# Mutating an antibody Fv against an ImmA/IrrE family metallo-endopeptidase

The target was an ImmA/IrrE family metallo-endopeptidase from Cyanophyceae, possibly a single domain of it: MEWQAQYFASCLLMPKHILEEKRYKYDLTNWKDLYKMKDEFGVTISNLVHRLKSLNWIVHDPNSKQIYLGEAVPSRKKE

The starting Fv, numbered sequentially along each chain, was: VH: QVQLKQSGPGLVAPSQSLSITCTVSGFSLSRAAVSWVRQPPGKGLEWLGVIYGGGSPDYNSALKSRLTISKDNSKSQVFLKMNSLQSEDTARYYCASEYYLPEKEIYWGQGTSVTVSA VL: DVLMTQSPLSLPVSLGDQASISCRSSQSDDEDDDLNYVEWYLQKPGQSPKLLIYKNSIQASGVPNRFSGSGSGTDFTLKISRVEAEDLGVYYCFQSGEDTDTFGGGTKLEIK

Modelled complex:
Amino acid sequence: MEWQAQYFASCLLMPKHILEEKRYKYDLTNWKDLYKMKDEFGVTISNLVHRLKSLNWIVHDPNSKQIYLGEAVPSRKKE
Amino acid sequence: QVQLKQSGPGLVAPSQSLSITCTVSGFSLSRAAVSWVRQPPGKGLEWLGVIYGGGSPDYNSALKSRLTISKDNSKSQVFLKMNSLQSEDTARYYCASEYYLPEKEIYWGQGTSVTVSA
Amino acid sequence: DVLMTQSPLSLPVSLGDQASISCRSSQSDDEDDDLNYVEWYLQKPGQSPKLLIYKNSIQASGVPNRFSGSGSGTDFTLKISRVEAEDLGVYYCFQSGEDTDTFGGGTKLEIK
Repeated sequence: MEWQAQYFASCLLMPKHILEEKRYKYDLTNWKDLYKMKDEFGVTISNLVHRLKSLNWIVHDPNSKQIYLGEAVPSRKKE
Repeated sequence: QVQLKQSGPGLVAPSQSLSITCTVSGFSLSRAAVSWVRQPPGKGLEWLGVIYGGGSPDYNSALKSRLTISKDNSKSQVFLKMNSLQSEDTARYYCASEYYLPEKEIYWGQGTSVTVSA
Repeated sequence: DVLMTQSPLSLPVSLGDQASISCRSSQSDDEDDDLNYVEWYLQKPGQSPKLLIYKNSIQASGVPNRFSGSGSGTDFTLKISRVEAEDLGVYYCFQSGEDTDTFGGGTKLEIK
């Protein structure tokens, strides 16, 4: 129940299609860019990171600041 | 094995530019961030900036106007450029990278000693 | 930017003593600091810094159990339960944050 509610709220606050529209603006491996991105959605940095991990757009071990791009990450091309 | 090897000049005239190359092996620059750190003689460590796996840099705000960090993934090279050097820029300059798997490790270049003198 | 204030600047000890080094962050208000990490490094003369502790309290690979990190919020501590000769050198705290990364000023651990 708690997991399902958190997942559902995450999808409402950060819809995939909106994230895709904003993808080209940001380097998802750069924490400074992630902080800018989370401000646009009005969420916490933890909320954004968890959402991007759940979409397989990034891979991130919480014990490290390293971020890798995940298999499902959209292209960064605007055009 | 992970290695970071630095090259660049050791003596720089005032107001000139510094360029240091960090050549990495044992990992892909597209996957890992590389940071730059300096240490003036007898003093502490100062973080200069980072270039992330995705290619964007971040800089120490006090030095941002004089710093450029860039890379060439195909050559496994990261570049530090600093303009308008003054005597207080005399330091040992390091590149460093985190390698996480299987456990967190920080790998450092050997350092480049830079002296700014007339 | 984050300012890391480290104390003491010099810490003379006898071998076998417990040592305690403090670091205080000027960290800005942050809704979620799970991604703001304090790390501890030891630098011996002529060497590159060596990671001891990351994410406030996790020991790095190969680091003896006598090293422990603790703290949260703005106050962080590194403890060495029994100082050995190989522990001497300069210790730095380091905070990784949302904008920039910052080292503390250093603490020299030395035999009195």

The structures, and whether each change helped, hurt or preserved binding, were computed rather than measured.

## The CDR3 loops and their heavy-chain neighbours

The first variant was heavy-chain E98D + light-chain E98R. The heavy-chain glutamate had hydrogen-bonded to target S64 and Q66, while the light-chain one rested against target Y35. Given this pair, the variant was expected to surpass the starting design in binding, and it became the incumbent. Heavy-chain D98 formed a salt bridge with target K65. Light-chain R98 stayed on target Y35 and paired with D39, despite the target's nearby K38. Better charge matching probably helped, though neither mutation was tested alone.

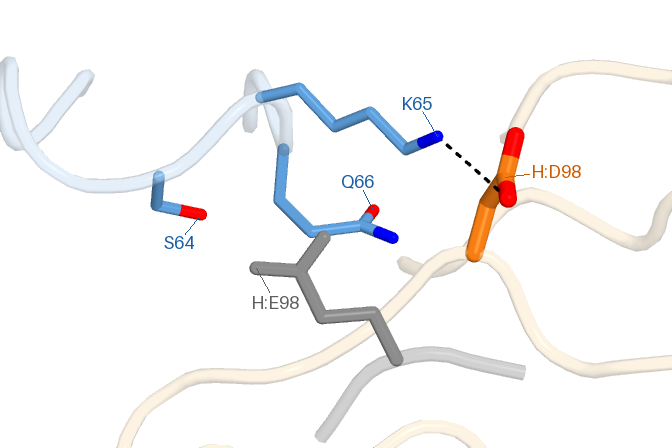
Heavy-chain E98D near target S64, K65 and Q66, with the old side chain gray, the new one orange and target residues blue. Only one of the repeated predictions is pictured each time, with dashes for its possible hydrogen bonds; the discussion ignores those that don't recur across predictions.

Heavy-chain R31L + S56I replaced an arginine lying against target Y68 and a serine hydrogen-bonded to target D27 and N30. Per the model, this probably impaired recognition severely. No reliable bound structure emerged, but isoleucine lacks serine's hydroxyl and may have been too bulky for that polar spot.

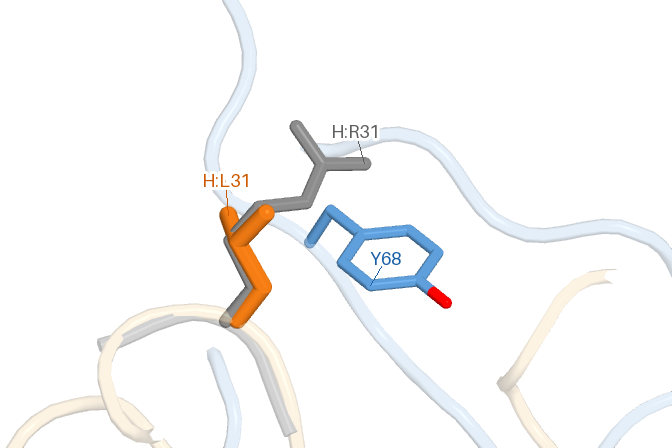
Heavy-chain R31L beside target Y68, overlaid on the incumbent's pose.

Heavy-chain R31K + G54N + Y99V changed residues that had touched target Y68, T29 and Q66, respectively. With these swapped in, the Fv ended up a far weaker predicted binder and could not be placed with confidence. The glycine had bonded through its backbone, which a side chain might have disturbed, although the other mutations could also have contributed.

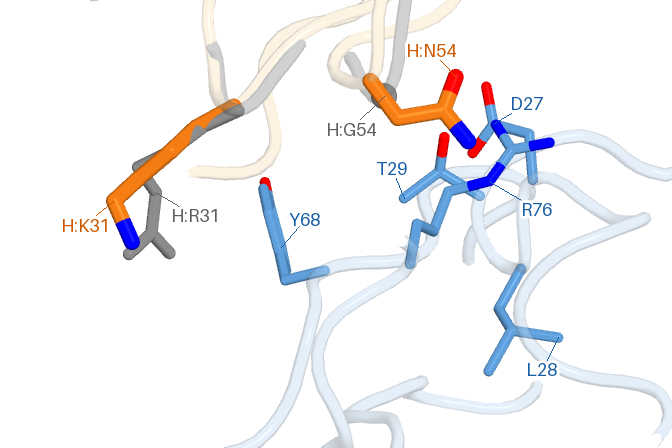
Heavy-chain R31K + G54N overlaid on the incumbent's pose, near target D27, T29 and Y68.

Next came heavy-chain D58N + P102G + light-chain D99E. The heavy-chain aspartate had leaned on target K32, the light-chain one only grazed it, and the proline had no consistent contact. Given these mutations, the variant was expected to outbind the incumbent, and all three were carried forward. Heavy-chain N58 added a hydrogen bond to target N30, and light-chain E99 formed a salt bridge with target K32, plausibly thanks to its extra methylene. Heavy-chain G102 stayed off the target. The gains apparently outweighed losing the salt bridge between heavy-chain D98 and target K65.

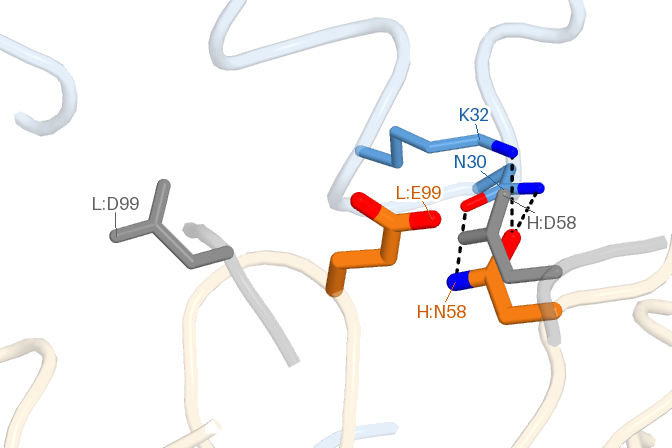
Heavy-chain D58N + light-chain D99E beside target N30 and K32.

## The light chain around target W31 and K65

Light-chain D30E + L35F + S96T altered an aspartate with no steady contact, a leucine touching target W31, Y35 and I45, and a serine hydrogen-bonded to target K65. Per the model, recognition probably stayed about the same, so the incumbent was kept. The phenylalanine spread across target W31, I45, S46, V49 and H60, but the threonine lacked the serine's hydrogen bond and light-chain E99 lost its salt bridge. Gains and losses may have cancelled.

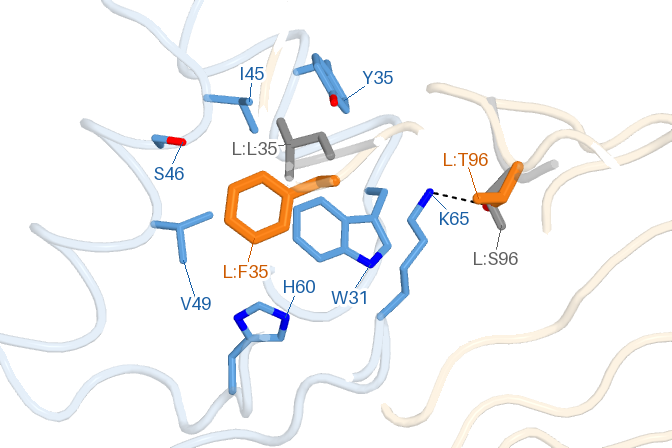
Light-chain L35F + S96T with target W31, I45, V49, H60 and K65.

In heavy-chain Y100D + light-chain S96D + R98Y, the original tyrosine had covered target D61, N63 and S64, the serine had bonded to target K65, and the arginine had met target K32 and Y35. These swaps left a much weaker binder in the prediction. Light-chain D96 gained a salt bridge to target K65, and light-chain Y98 kept the arginine's main contacts, but heavy-chain D100 sat close to target D61. Repulsion at that short range, or the cost of stripping water from the new charges, may have outweighed the bridge.

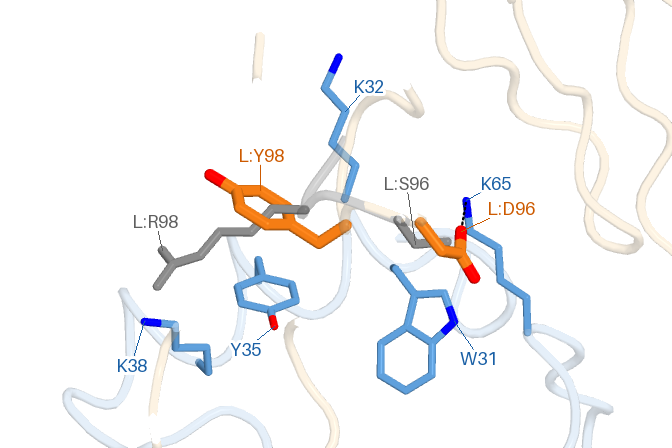
Light-chain S96D + R98Y with target K32, Y35, K38 and K65.

## CDR-H2 and the CDR1 loops

Heavy-chain S56R + P57D + light-chain D32Y replaced the serine bonded to target D27 and N30, a proline skimming target N30 and K32, and an aspartate against target I45. Given this set, the variant was expected to fall far short of the incumbent in binding. There was no dependable complex to inspect, but this was the second collapse involving a larger residue at heavy-chain 56, which suggested that the serine mattered.

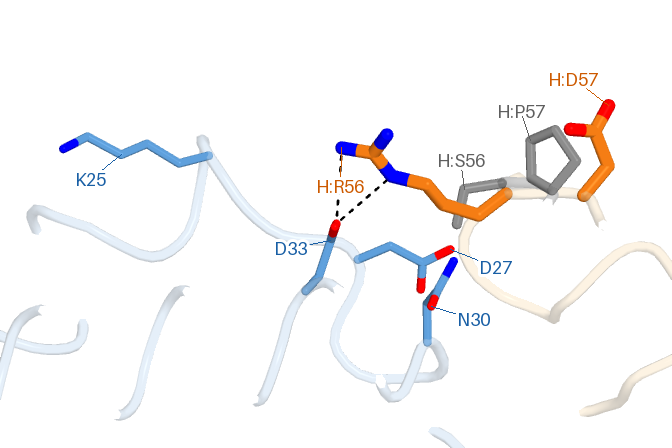
Heavy-chain S56R + P57D near target K25, D27, N30 and D33.

Heavy-chain R31S + A33G + light-chain Y37W changed the arginine on target Y68, an alanine whose backbone bonded to target Q66, and a tyrosine brushing the target's H60–K65 stretch. Per the model, these probably left recognition intact, and they were not adopted. Both heavy-chain contacts survived, and the tryptophan settled against target S64 and K65. Heavy-chain 31 therefore seemed not to need arginine, pointing suspicion at the mutations that had accompanied its earlier replacements.

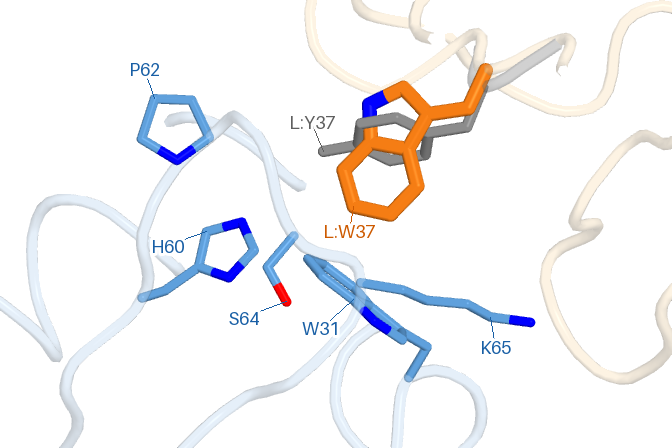
Light-chain Y37W with target H60, P62, S64 and K65.

Heavy-chain S56L + Y100Q + light-chain S96N removed, in order, side chains engaging target D27 and N30, target D61, N63 and S64, and target K65. After these swaps the Fv came out a far weaker computed binder, with no trustworthy placement. Losing the heavy-chain serine's hydrogen bonds was again a plausible cause, though not an isolated one.

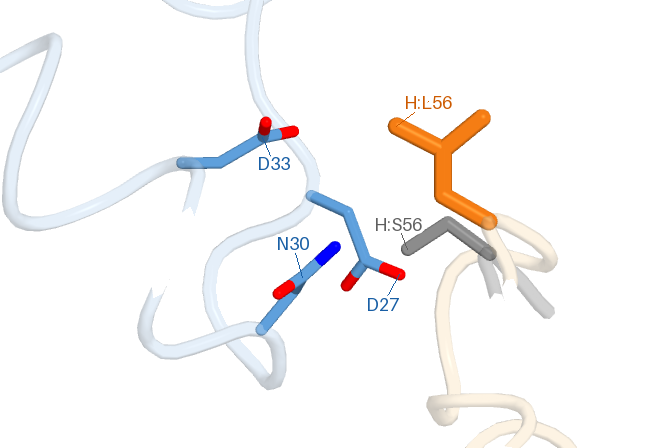
Heavy-chain S56L beside target D27, N30 and D33.

Heavy-chain G54R + light-chain L35Y + S96K changed the glycine bonded to target T29, the leucine on target W31, Y35 and I45, and the serine bonded to target K65. Given these three, binding was expected to fall short of the incumbent's. The arginine lay against target D27 and L69, but heavy-chain positions 54 and 56 both lost backbone hydrogen bonds. That disturbance, perhaps with the cost of setting a lysine against target K65, seemed to outweigh the tyrosine's broader contact around target W31 and V49.

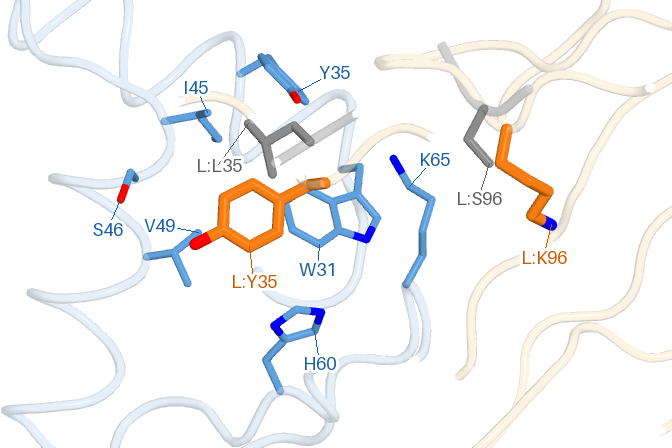
Light-chain L35Y + S96K with target W31, I45, V49, H60 and K65.

## Around the target's D27–N30 loop

Heavy-chain Y52P + light-chain S96F + R98I replaced a tyrosine lying across target T29, N30 and W31, the serine at target K65, and the arginine at target K32 and Y35. Per the model, recognition was probably preserved, and the incumbent stayed. The proline still touched target T29 and N30, the phenylalanine met target K65, and the isoleucine rested on target K32 and Y35. Nonpolar contact apparently sufficed at these positions, at least in combination.

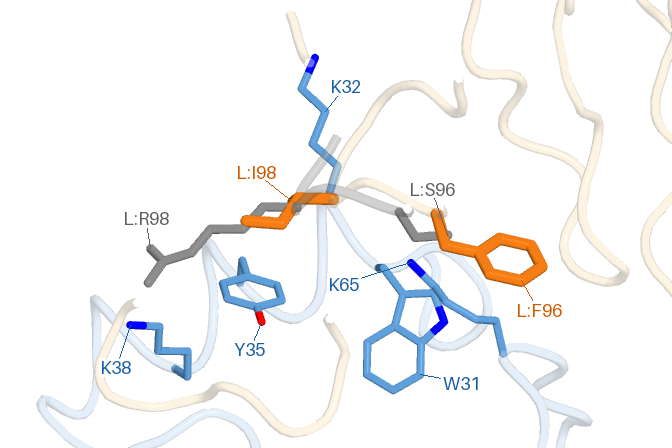
Light-chain S96F + R98I near target K32, Y35, K38 and K65.

Heavy-chain G54R + S56N + D98W altered the hydrogen-bonding partners of target T29, D27, N30 and Q66. With them swapped in, the Fv ended up a much weaker predicted binder whose position on the target was uncertain. Even polar asparagine may have fitted poorly in place of serine, but the arginine or the bulky tryptophan could equally have been responsible.

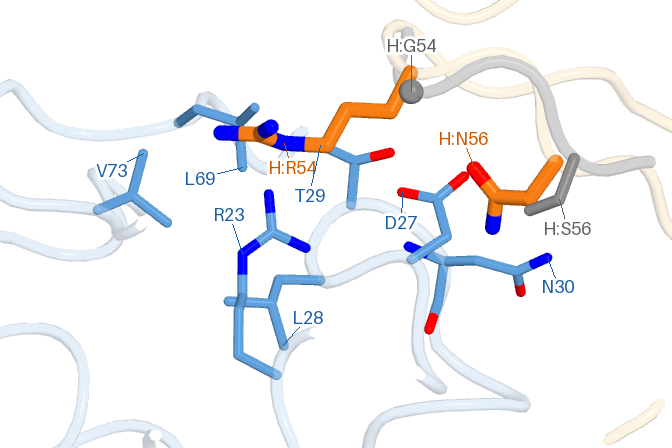
Heavy-chain G54R + S56N overlaid on the incumbent's pose, near target D27, T29, N30 and L69.

Heavy-chain Y52Q + light-chain Y37Q exchanged two tyrosines, the first on target T29, N30 and W31 and the second at the fringe of the target's H60–K65 stretch. Given both glutamines, the variant was expected to roughly equal the incumbent in binding, and it was not kept. Heavy-chain Q52 held on to target T29 and N30, light-chain Q37 made no stable contact, and light-chain E31 gained a salt bridge to target K38. Neither ring appeared essential.

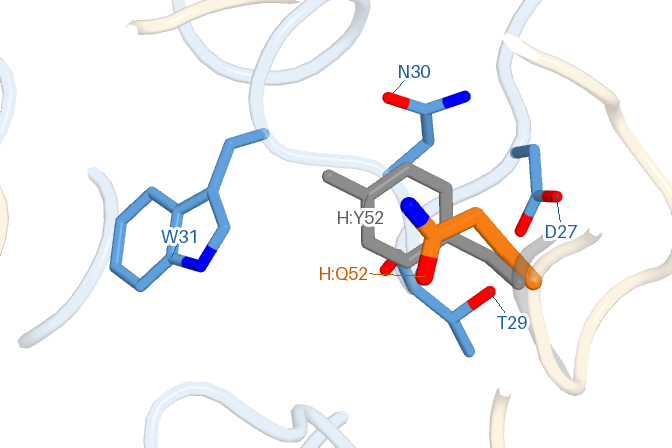
Heavy-chain Y52Q beside target T29, N30 and W31.

Heavy-chain G54D + light-chain Y37G changed the glycine bonded to target T29 and that same peripheral tyrosine. Per the model, the pair probably damaged recognition badly, and no convincing complex was found. The aspartate may have strained the loop or been repelled by target D27. Since light-chain 37 had tolerated two other residues, the heavy-chain mutation was the likelier cause, although glycine could have loosened CDR-L1.

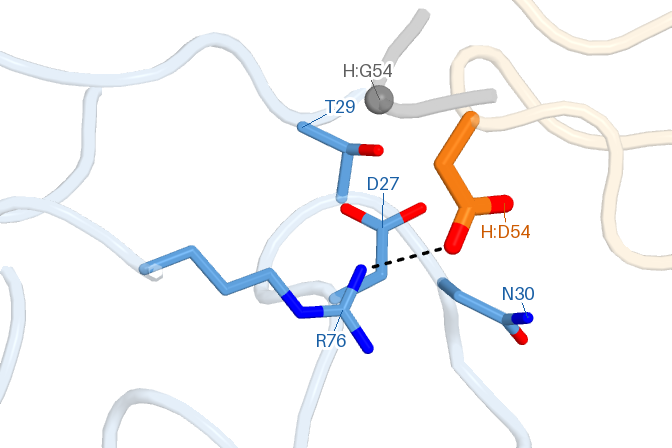
Heavy-chain G54D near target D27, T29, N30 and R76.

## Around target Y68 and the I45–V49 helix

Heavy-chain G53A + Y100E + light-chain D34Y replaced a glycine that scarcely reached target T29, the tyrosine on target D61, N63 and S64, and an aspartate grazing target S46. These swaps produced a stronger predicted binder, which became the incumbent. Heavy-chain A53 fitted against target T29 and Y68, while heavy-chain E100 made no steady contact, seemingly escaping the repulsion seen with aspartate. Light-chain Y34 covered target W31, I45, S46, V49 and H60. Burying that largely hydrophobic patch plausibly helped, but aromatics at light-chain 35 had reached it without a net gain, so the tyrosine could not take sole credit.

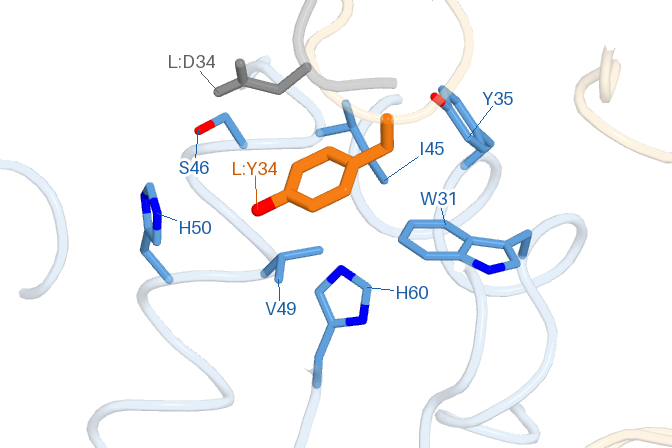
Light-chain D34Y with target W31, I45, S46, V49 and H60.

Heavy-chain S30K + Y52H + L101R changed a serine just touching target Y68, the tyrosine on target T29, N30 and W31, and a leucine without lasting contacts. Given these mutations, the variant was expected to bind about as well as the incumbent, which was retained. The histidine hydrogen-bonded to target N30, while the lysine and arginine added almost no contact. Bonds gained elsewhere probably offset losses such as the one between heavy-chain A33 and target Q66.

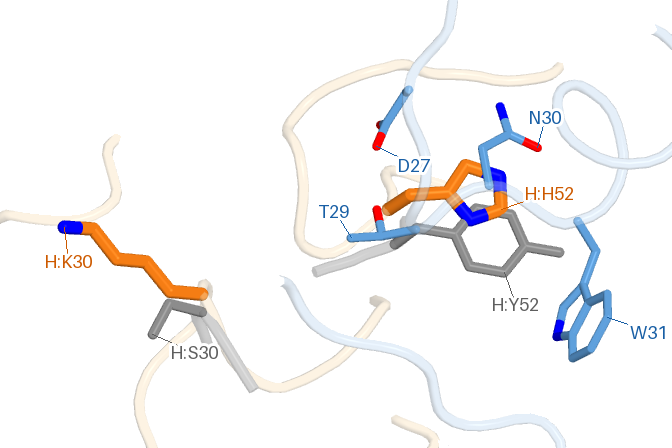
Heavy-chain S30K + Y52H with target D27, T29, N30 and W31.

## The whole interface

The best design carried heavy-chain G53A + D58N + E98D + Y100E + P102G and light-chain D34Y + E98R + D99E. It was predicted to bind far better than the start, with a confidently modelled interface.

Its sequence was: VH: QVQLKQSGPGLVAPSQSLSITCTVSGFSLSRAAVSWVRQPPGKGLEWLGVIYAGGSPNYNSALKSRLTISKDNSKSQVFLKMNSLQSEDTARYYCASDYELGEKEIYWGQGTSVTVSA VL: DVLMTQSPLSLPVSLGDQASISCRSSQSDDEDDYLNYVEWYLQKPGQSPKLLIYKNSIQASGVPNRFSGSGSGTDFTLKISRVEAEDLGVYYCFQSGRETDTFGGGTKLEIK

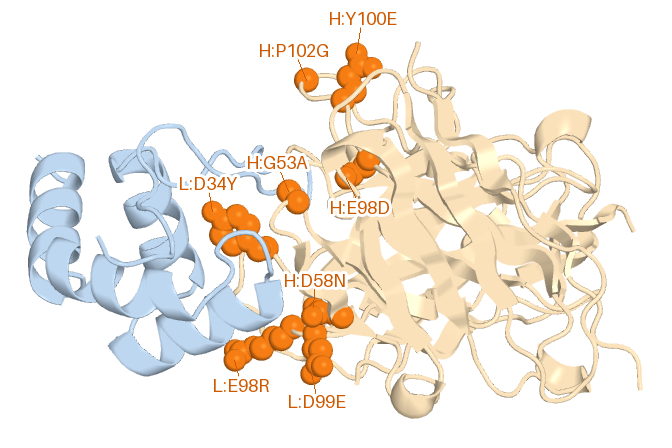
The final complex, with the target pale blue, the binder pale orange and side chains that differ from the start as orange spheres.

The predictions favored a compact CDR-H2 against the target's D27–N30 loop: alanine at heavy-chain 53, glycine at 54, and hydrogen-bonding serine and asparagine at 56 and 58. They also favored an aromatic at light-chain 34 over target W31, I45 and V49, and a glutamate at light-chain 99 long enough to reach target K32. Heavy-chain A33 and D98 held target Q66. Light-chain 98 suited a side chain that could lie on target Y35, with arginine adding a seemingly optional salt bridge to target D39. Heavy-chain 31 and 52 and light-chain 37 were more permissive.

The main thing to avoid was enlarging heavy-chain G54 or S56. Every variant that did so lost predicted binding, usually by a lot, although each carried other mutations too. Charges at light-chain 96 and aspartate at heavy-chain 100 also appeared only in variants predicted to bind more weakly, even when a new salt bridge formed.